# Designing a nanobody against TusB

The target is TusB, a sulfurtransferase complex subunit from Gammaproteobacteria. The site considered here comprises a strand, the loop leading into it, and parts of a nearby strand and helices.

Target sequence: MGALHIVSRGGFAPSSLATCLRFLHPGDVLLLVDAAVEAAVHGSPGARQLAALPAGVTVRVLVSSLLEAGSAGRRLIKGAEFVDFDGFVDLADACTTSVSWG

Starting nanobody sequence: QVQLAESGGGLVQPGGSLRLSCSASGGFPYPYEEGWYRQAPGKQRELVASIDALLGGTTNYADSVKGRFTISRDNVEKRVYLEMNNLKPEDTAVYYCNAETSSREYWGQGTQVTVSS

The two are predicted to dock like this:
Amino acid sequence: MGALHIVSRGGFAPSSLATCLRFLHPGDVLLLVDAAVEAAVHGSPGARQLAALPAGVTVRVLVSSLLEAGSAGRRLIKGAEFVDFDGFVDLADACTTSVSWG
Amino acid sequence: QVQLAESGGGLVQPGGSLRLSCSASGGFPYPYEEGWYRQAPGKQRELVASIDALLGGTTNYADSVKGRFTISRDNVEKRVYLEMNNLKPEDTAVYYCNAETSSREYWGQGTQVTVSS
Repeated sequence: MGALHIVSRGGFAPSSLATCLRFLHPGDVLLLVDAAVEAAVHGSPGARQLAALPAGVTVRVLVSSLLEAGSAGRRLIKGAEFVDFDGFVDLADACTTSVSWG
Repeated sequence: QVQLAESGGGLVQPGGSLRLSCSASGGFPYPYEEGWYRQAPGKQRELVASIDALLGGTTNYADSVKGRFTISRDNVEKRVYLEMNNLKPEDTAVYYCNAETSSREYWGQGTQVTVSS
């Protein structure tokens, strides 16, 4: 796997997520945590930023952050999947490097 | 490479009990729902029980097993169990573990449960 990009802050462009998207390469993993998880929720205002998502990038959402936000019953955007903390550790181990945004 | 593995099947007498277990390995995405299905010879696969992994355990059961079967999930071990009590000959089937994630379904290979005198 390529690099693990961890985005923790929410909001609209200009945002940490919008900045991160410009540095993604095929094979990279985008992990949304904390306030950033809303961008993965289908139909949310923040999800429009992911229109700039490069092809070949894997999107993951930390499930505990989504539960804390009260969004557990909501669907994710197409292609996004949940991970728990064990899954986060697995991604960090499998990726060549990690970059935090926000 | 996500894999589901069932265990606990076997042969029991009517009125007996079995406990099925299902585990996931590999880089398994976190599911929003897990469950057990069964398929008897010549019949379509049917839902037996399901449990909501995200919302902390809302369960659903087929009418034919209510009060006799219990589904549960161990979040630490990431295992799903089906406790089957008061088994009847009509419970004879191959039992399959199922997990639904945001983008796809995963199935185990199945374990045979046979209820016979």

Numbering is sequential along each chain and follows no antibody scheme. All structures and binding effects described here are computed, not measured.

## Y to Q at position 32, L to P at 54, T to H at 101

Would this variant be preferred over the starting design? No, the start is predicted to bind better. The replacements touch all three binding loops (CDR1, CDR2 and CDR3), but neither design can be placed reliably on TusB, so contacts offer no explanation.

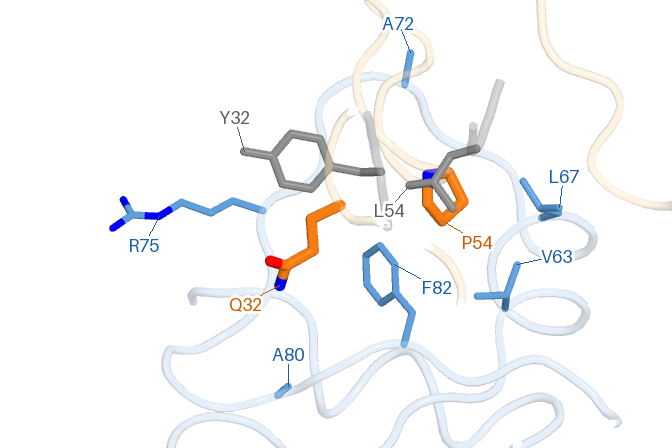
Y to Q at position 32 and L to P at 54 near target V63 and F82, with old side chains gray, new ones orange and target residues blue. Throughout, dashed lines are the polar contacts of just the one model drawn; some don't hold up in repeat predictions, and the text doesn't count them.

## Y to F at position 30, S to K at 102, S to T at 103

Do these replacements weaken binding? Yes, the prediction says they do. CDR1 loses a hydroxyl while CDR3 gains a positive charge and a methyl group. With no dependable binding geometry, the cause stays open.

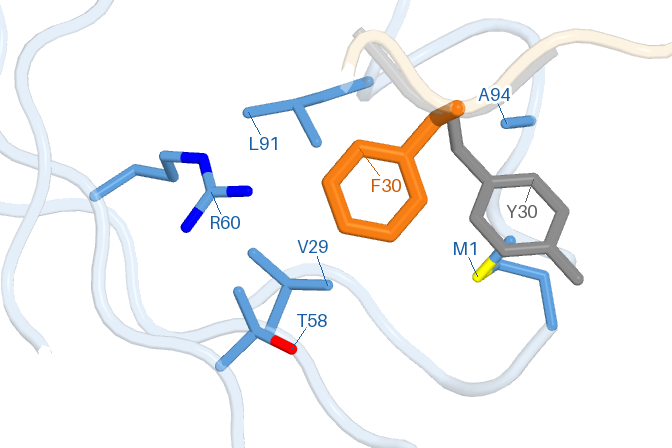
Y to F at position 30 near target R60 and L91, with the old binder laid onto the new pose.

## P to R at position 29, Y to L at 30, L to Y at 55

Does this variant sacrifice binding strength? Yes, predicted strength falls. CDR1 gains a charge and loses an aromatic ring, and CDR2 gains a ring, but the binder's placement remains too uncertain to interpret.

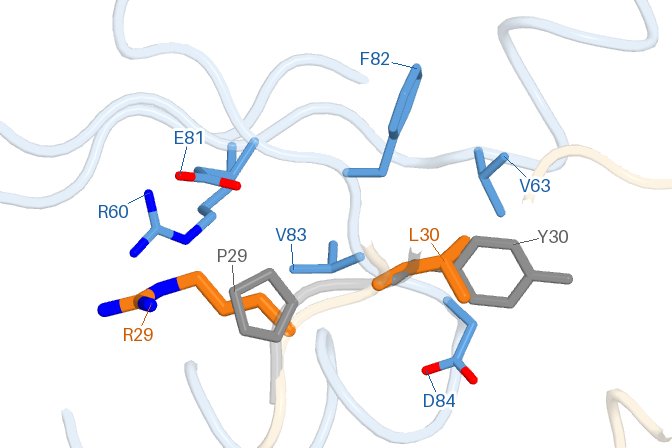
Y to L at position 30 and P to R at 29, with target R60, E81 and F82.

## T to K at position 101, S to H at 102 and 103

Weaker or stronger: the binder with this CDR3? Weaker, as modelled. Larger side chains replace small hydroxyl-bearing ones, again without trustworthy contacts. The start remains the best design so far.

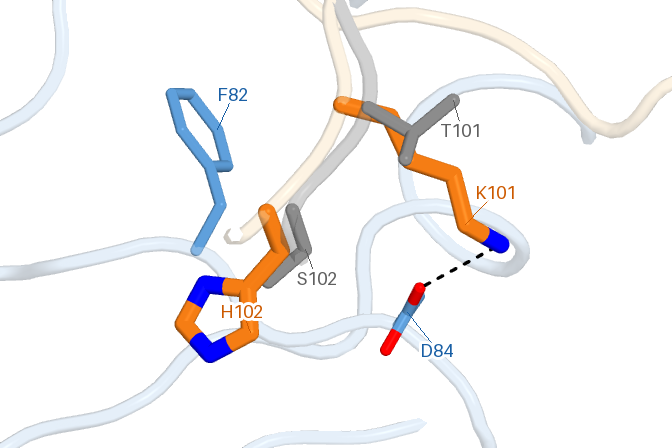
S to H at position 102 and T to K at 101, with target F82 and D84 and the old binder overlaid on the new pose.

## P to V at position 29, L to I at 54, R to Y at 104

Would this variant be preferred for engaging TusB? Yes, it is predicted to bind better, and all three replacements carry forward.

A defined interface now appears. Binder I54 rests against target V63 and F82, while binder V29 lies on target E81, which binder Y104 only grazes. Isoleucine plausibly suits that hydrophobic patch, though no replacement can be credited alone.

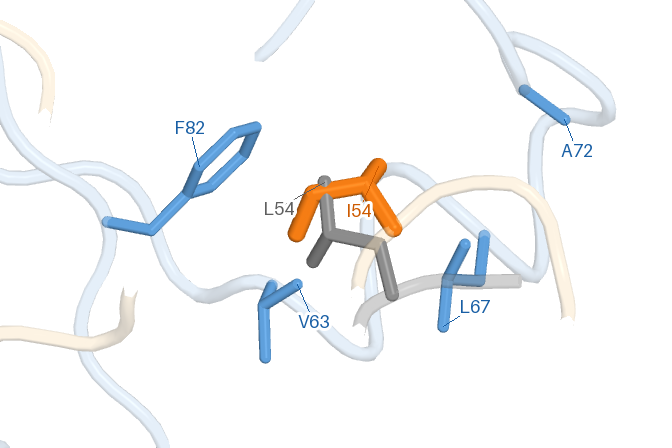
L to I at position 54, with target V63, L67, A72 and F82.

## V to S at position 29, E to D at 33, Y to N at 104

Do these replacements weaken binding? Yes, in the model they do. Beforehand, binder V29 leans on target E81, and binder E33 and Y104 brush target R75 and E81, respectively. Afterward, the binder has no reliable placement. Losing valine's packing may contribute.

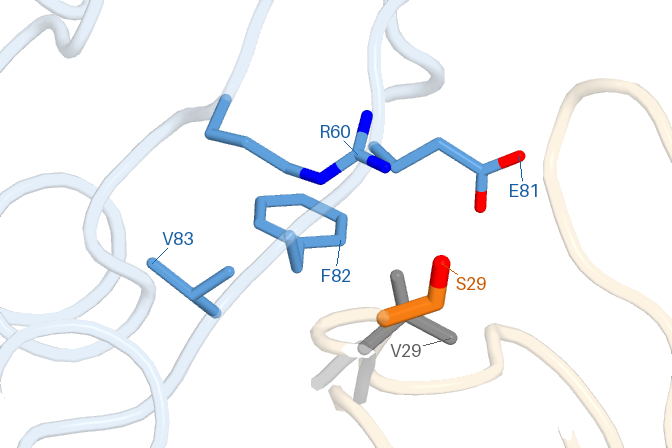
V to S at position 29, with target R60, E81 and F82.

## S to N at position 102

Does this CDR3 replacement cost binding strength? No, predicted strength improves, and N102 is kept.

Serine hydrogen-bonds to the backbone of target A80 and packs against target E81. Asparagine bonds to the backbone of target L76, I77 and A80 and packs against L76, while its own backbone keeps a bond to E81. Its longer amide side chain seems well matched to the loop's exposed peptide groups.

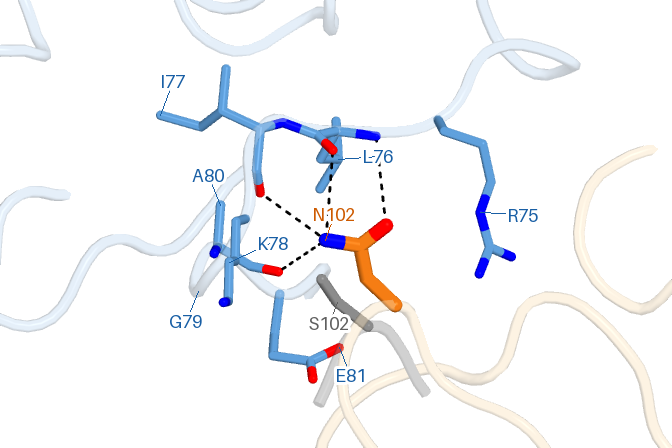
S to N at position 102, with target L76, I77, A80 and E81.

## I to F at position 54, Y to P at 104

Is the binder weaker or stronger with this pair? Weaker, by prediction. Binder I54 nestles among target V63, L67, A72 and F82, and binder Y104 skims target E81, but the variant has no clear docking position. The phenyl ring may fit poorly, or proline may distort CDR3.

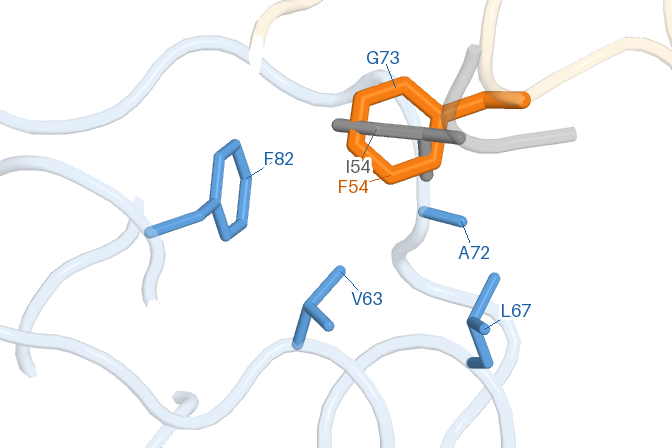
I to F at position 54, with target V63, L67, A72 and F82.

## N to D at position 102

Would this variant be preferred over the best design so far? No, it is predicted to bind far worse, and its placement becomes uncertain. Aspartate has nearly asparagine's shape, but it is negatively charged and its side chain cannot donate hydrogen bonds. This suggests that backbone carbonyls at target L76, I77 and A80 need a donor.

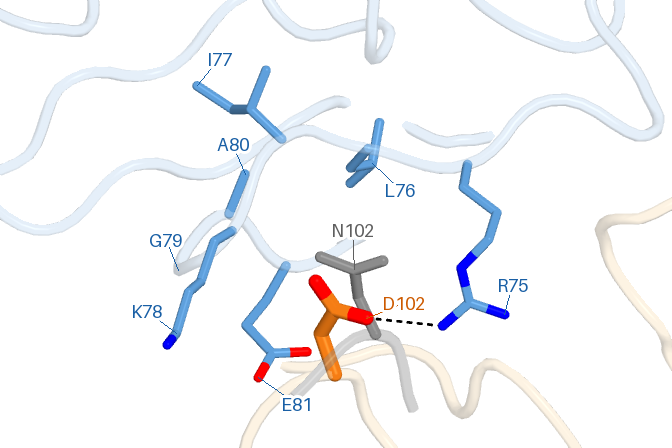
N to D at position 102, with target L76, I77 and A80.

## V to I at position 29, N to L at 102

Does this pair weaken binding? Yes, by a large predicted margin. No dependable geometry remains to show binder 29 against target E81 or binder 102 against the loop. Leucine approximates asparagine's size without its hydrogen bonding, a likely cost, though isoleucine may share the blame.

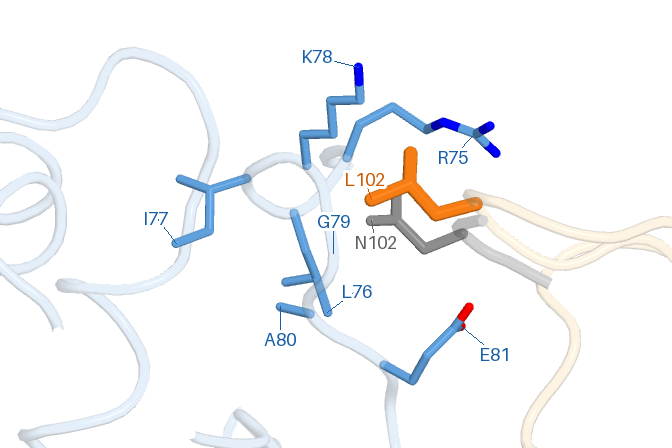
N to L at position 102 near target L76, I77 and A80, with the variant laid onto the earlier design's pose.

## V to I at position 29

Does this replacement alone sacrifice strength? Yes, computed binding is weaker. Valine sits against target E81, whereas isoleucine finds no lasting contact, and neighboring binder Y30 loses its backbone hydrogen bond with target F82. The extra bulk may nudge CDR1 off the target strand in this setting.

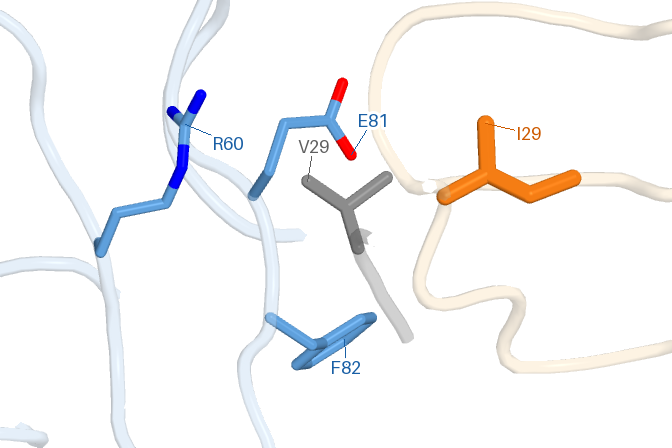
V to I at position 29, with target R60, E81 and F82.

## F to L at position 28, V to I at 29

Weaker or stronger: the binder with both CDR1 replacements? Neither; predicted binding is about the same, and the pair is not kept.

Binder L28 meets target D90, where F28 has no stable contact, and binder I29 now reaches target E81. Leucine apparently offsets isoleucine's cost, so the fit at 29 seems to depend on its neighbor.

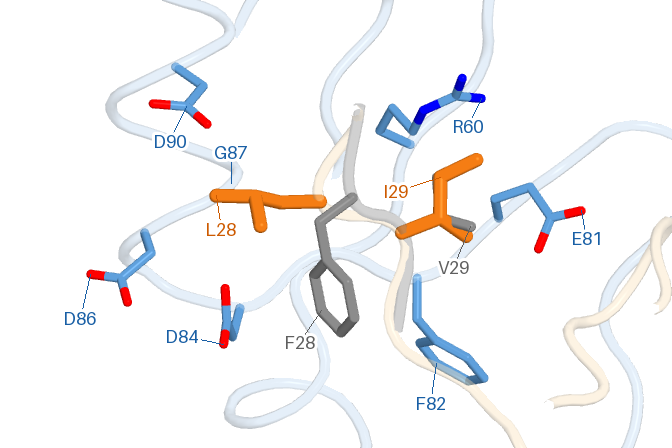
F to L at position 28 and V to I at 29, with target E81 and D90.

## I to Y at position 54, S to R at 103

Would this variant engage TusB better? No, the prediction favors the best design so far.

Binder Y54 keeps isoleucine's partners, adds target G73 and bonds to the backbone of target S71. Binder R103 lies against target G79 and E81 but lacks serine's side-chain bond to E81, and binder N102 stops packing against target L76. These CDR3 losses may outweigh the gains.

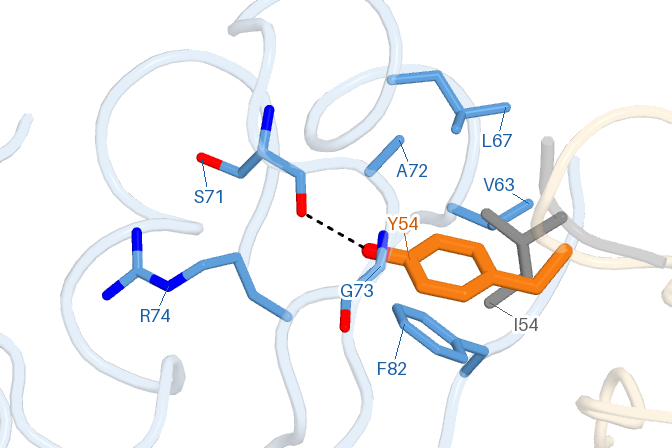
I to Y at position 54, with target V63, S71, G73 and F82.

## Y to L at position 30, S to N at 103

Do these replacements weaken binding? No, they are predicted to strengthen it, and both carry forward.

Binder L30 gives up tyrosine's contacts with target V83 and D84 but retains V63, F82 and the backbone bond to F82. Binder N103 preserves serine's bonds to target E81, adds bonds to the backbone of target G79 and A80, and rests on G79 and E81. Another amide facing this loop could explain the gain, but neither replacement is tested alone.

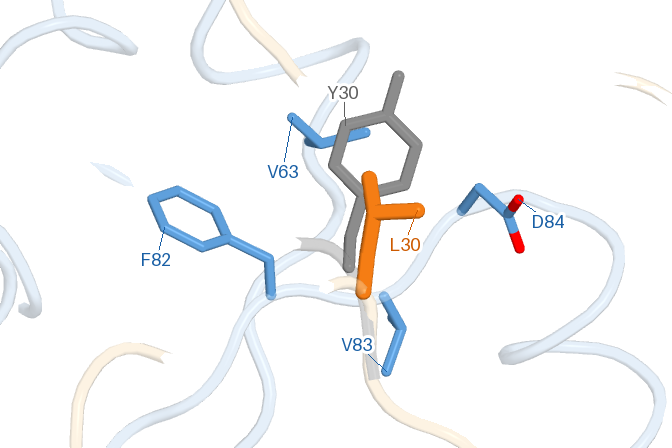
Y to L at position 30, with target V63, F82, V83 and D84.

## I to W at position 54, T to L at 101, N to Y at 103

Does this variant sacrifice binding strength? Yes, the predicted loss is large.

Binder W54 extends its contacts beyond target V63 and F82 to L67 and A72. However, binder L101 touches target E81 without threonine's hydrogen bond, and binder Y103 leans on target K78, losing asparagine's side-chain bonds to target G79, A80 and E81. The binder's own K78, in the framework, also loses its salt bridge to target D86. Added hydrophobic bulk seems a poor substitute for these polar contacts.

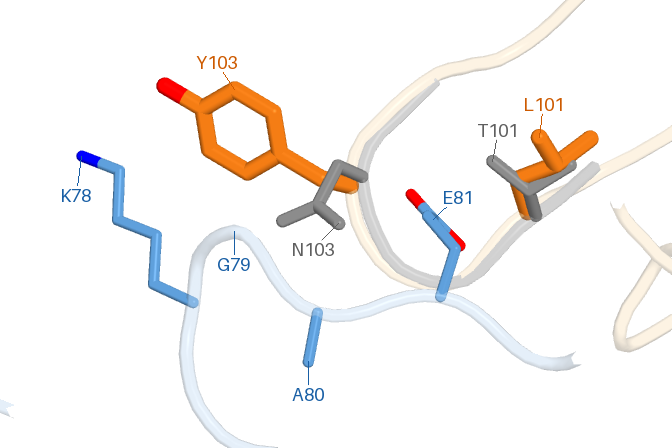
N to Y at position 103 and T to L at 101, with target K78 through E81.

## N to Y at position 102

Weaker or stronger: the binder with tyrosine here? Far weaker, as computed. Tyrosine lies against target R75 and L76 and bonds to the L76 backbone, but asparagine's bonds to target I77 and A80 disappear. A donor alone thus seems insufficient; its reach and geometry probably matter too.

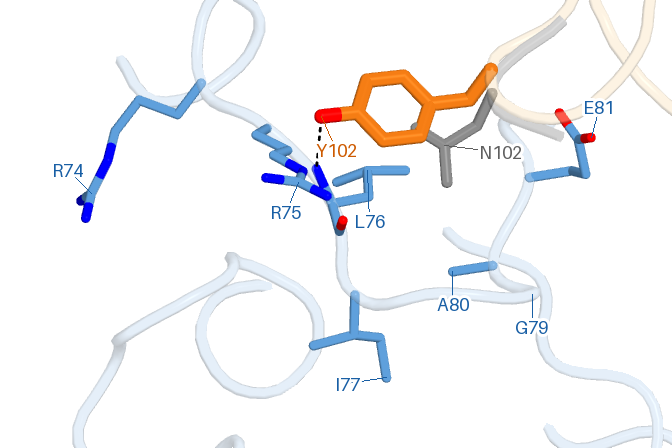
N to Y at position 102, with target R75, L76, I77 and A80.

## F to H at position 28, Y to V at 32, G to D at 56

Would this variant be preferred over the best design so far? Yes, it is expected to bind better, and all three replacements are kept.

Binder F28 by now touches target M1, D90 and L91. Histidine keeps L91 and both packs against and hydrogen-bonds to target R60. Binder V32 contacts target F82 as tyrosine does, position 56 has no consistent partner either way, and binder N102 regains a bond to the target L76 backbone. Histidine's polar ring may suit this mixed surface, but its contribution is not isolated.

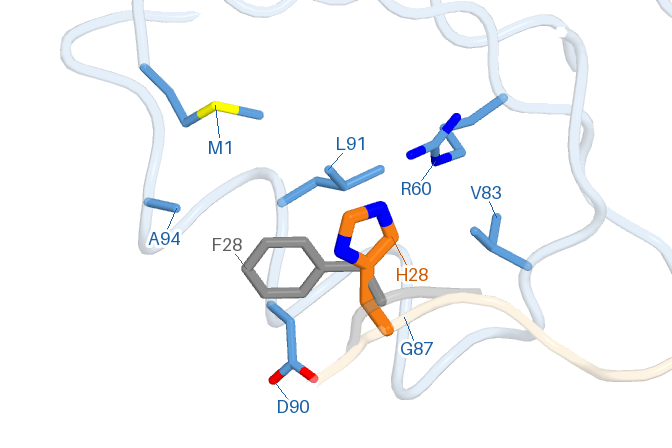
F to H at position 28, with target M1, R60, D90 and L91.

## The resulting design

This last variant is the best overall. It is predicted to bind far better than the start, with moderate confidence in the modelled interface.

Final sequence: QVQLAESGGGLVQPGGSLRLSCSASGGHVLPVEEGWYRQAPGKQRELVASIDAILDGTTNYADSVKGRFTISRDNVEKRVYLEMNNLKPEDTAVYYCNAETNNYEYWGQGTQVTVSS

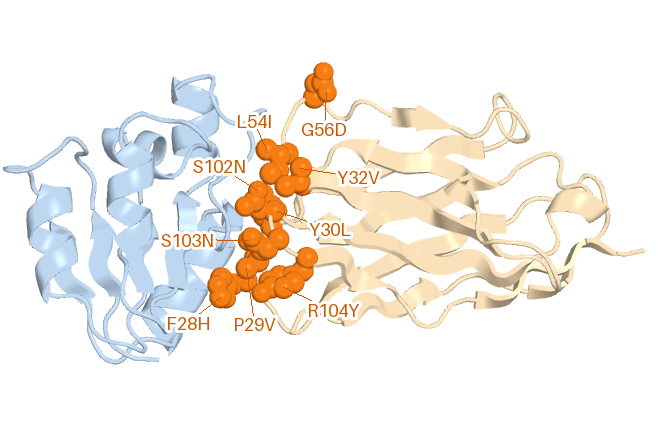
The whole final complex, with TusB pale blue, the binder pale orange and side chains that differ from the start as orange spheres.

## What TusB wants from a binder

The predictions favor compact, neutral hydrogen-bonding side chains in CDR3. The clearest case is binder N102, facing the backbone of target L76, I77 and A80. Binder T101 and N103 extend that network around target G79 and E81.

They also favor modest aliphatic side chains around target V63 and F82, supplied by binder L30, V32 and I54, with the backbone of position 30 bonded to F82. At the edges, binder H28 and V29 meet target R60, binder L55 covers target A72, and binder K78 forms salt bridges with target D84 and D86. These preferences rest mostly on grouped replacements or on contacts alone.

The predictions argue against aspartate, tyrosine and probably leucine at binder position 102, and against isoleucine at 29 beside F28. More tentatively, they disfavor aromatic rings at 54 and bulky replacements at 101 or 103 that give up hydrogen bonds to target E81.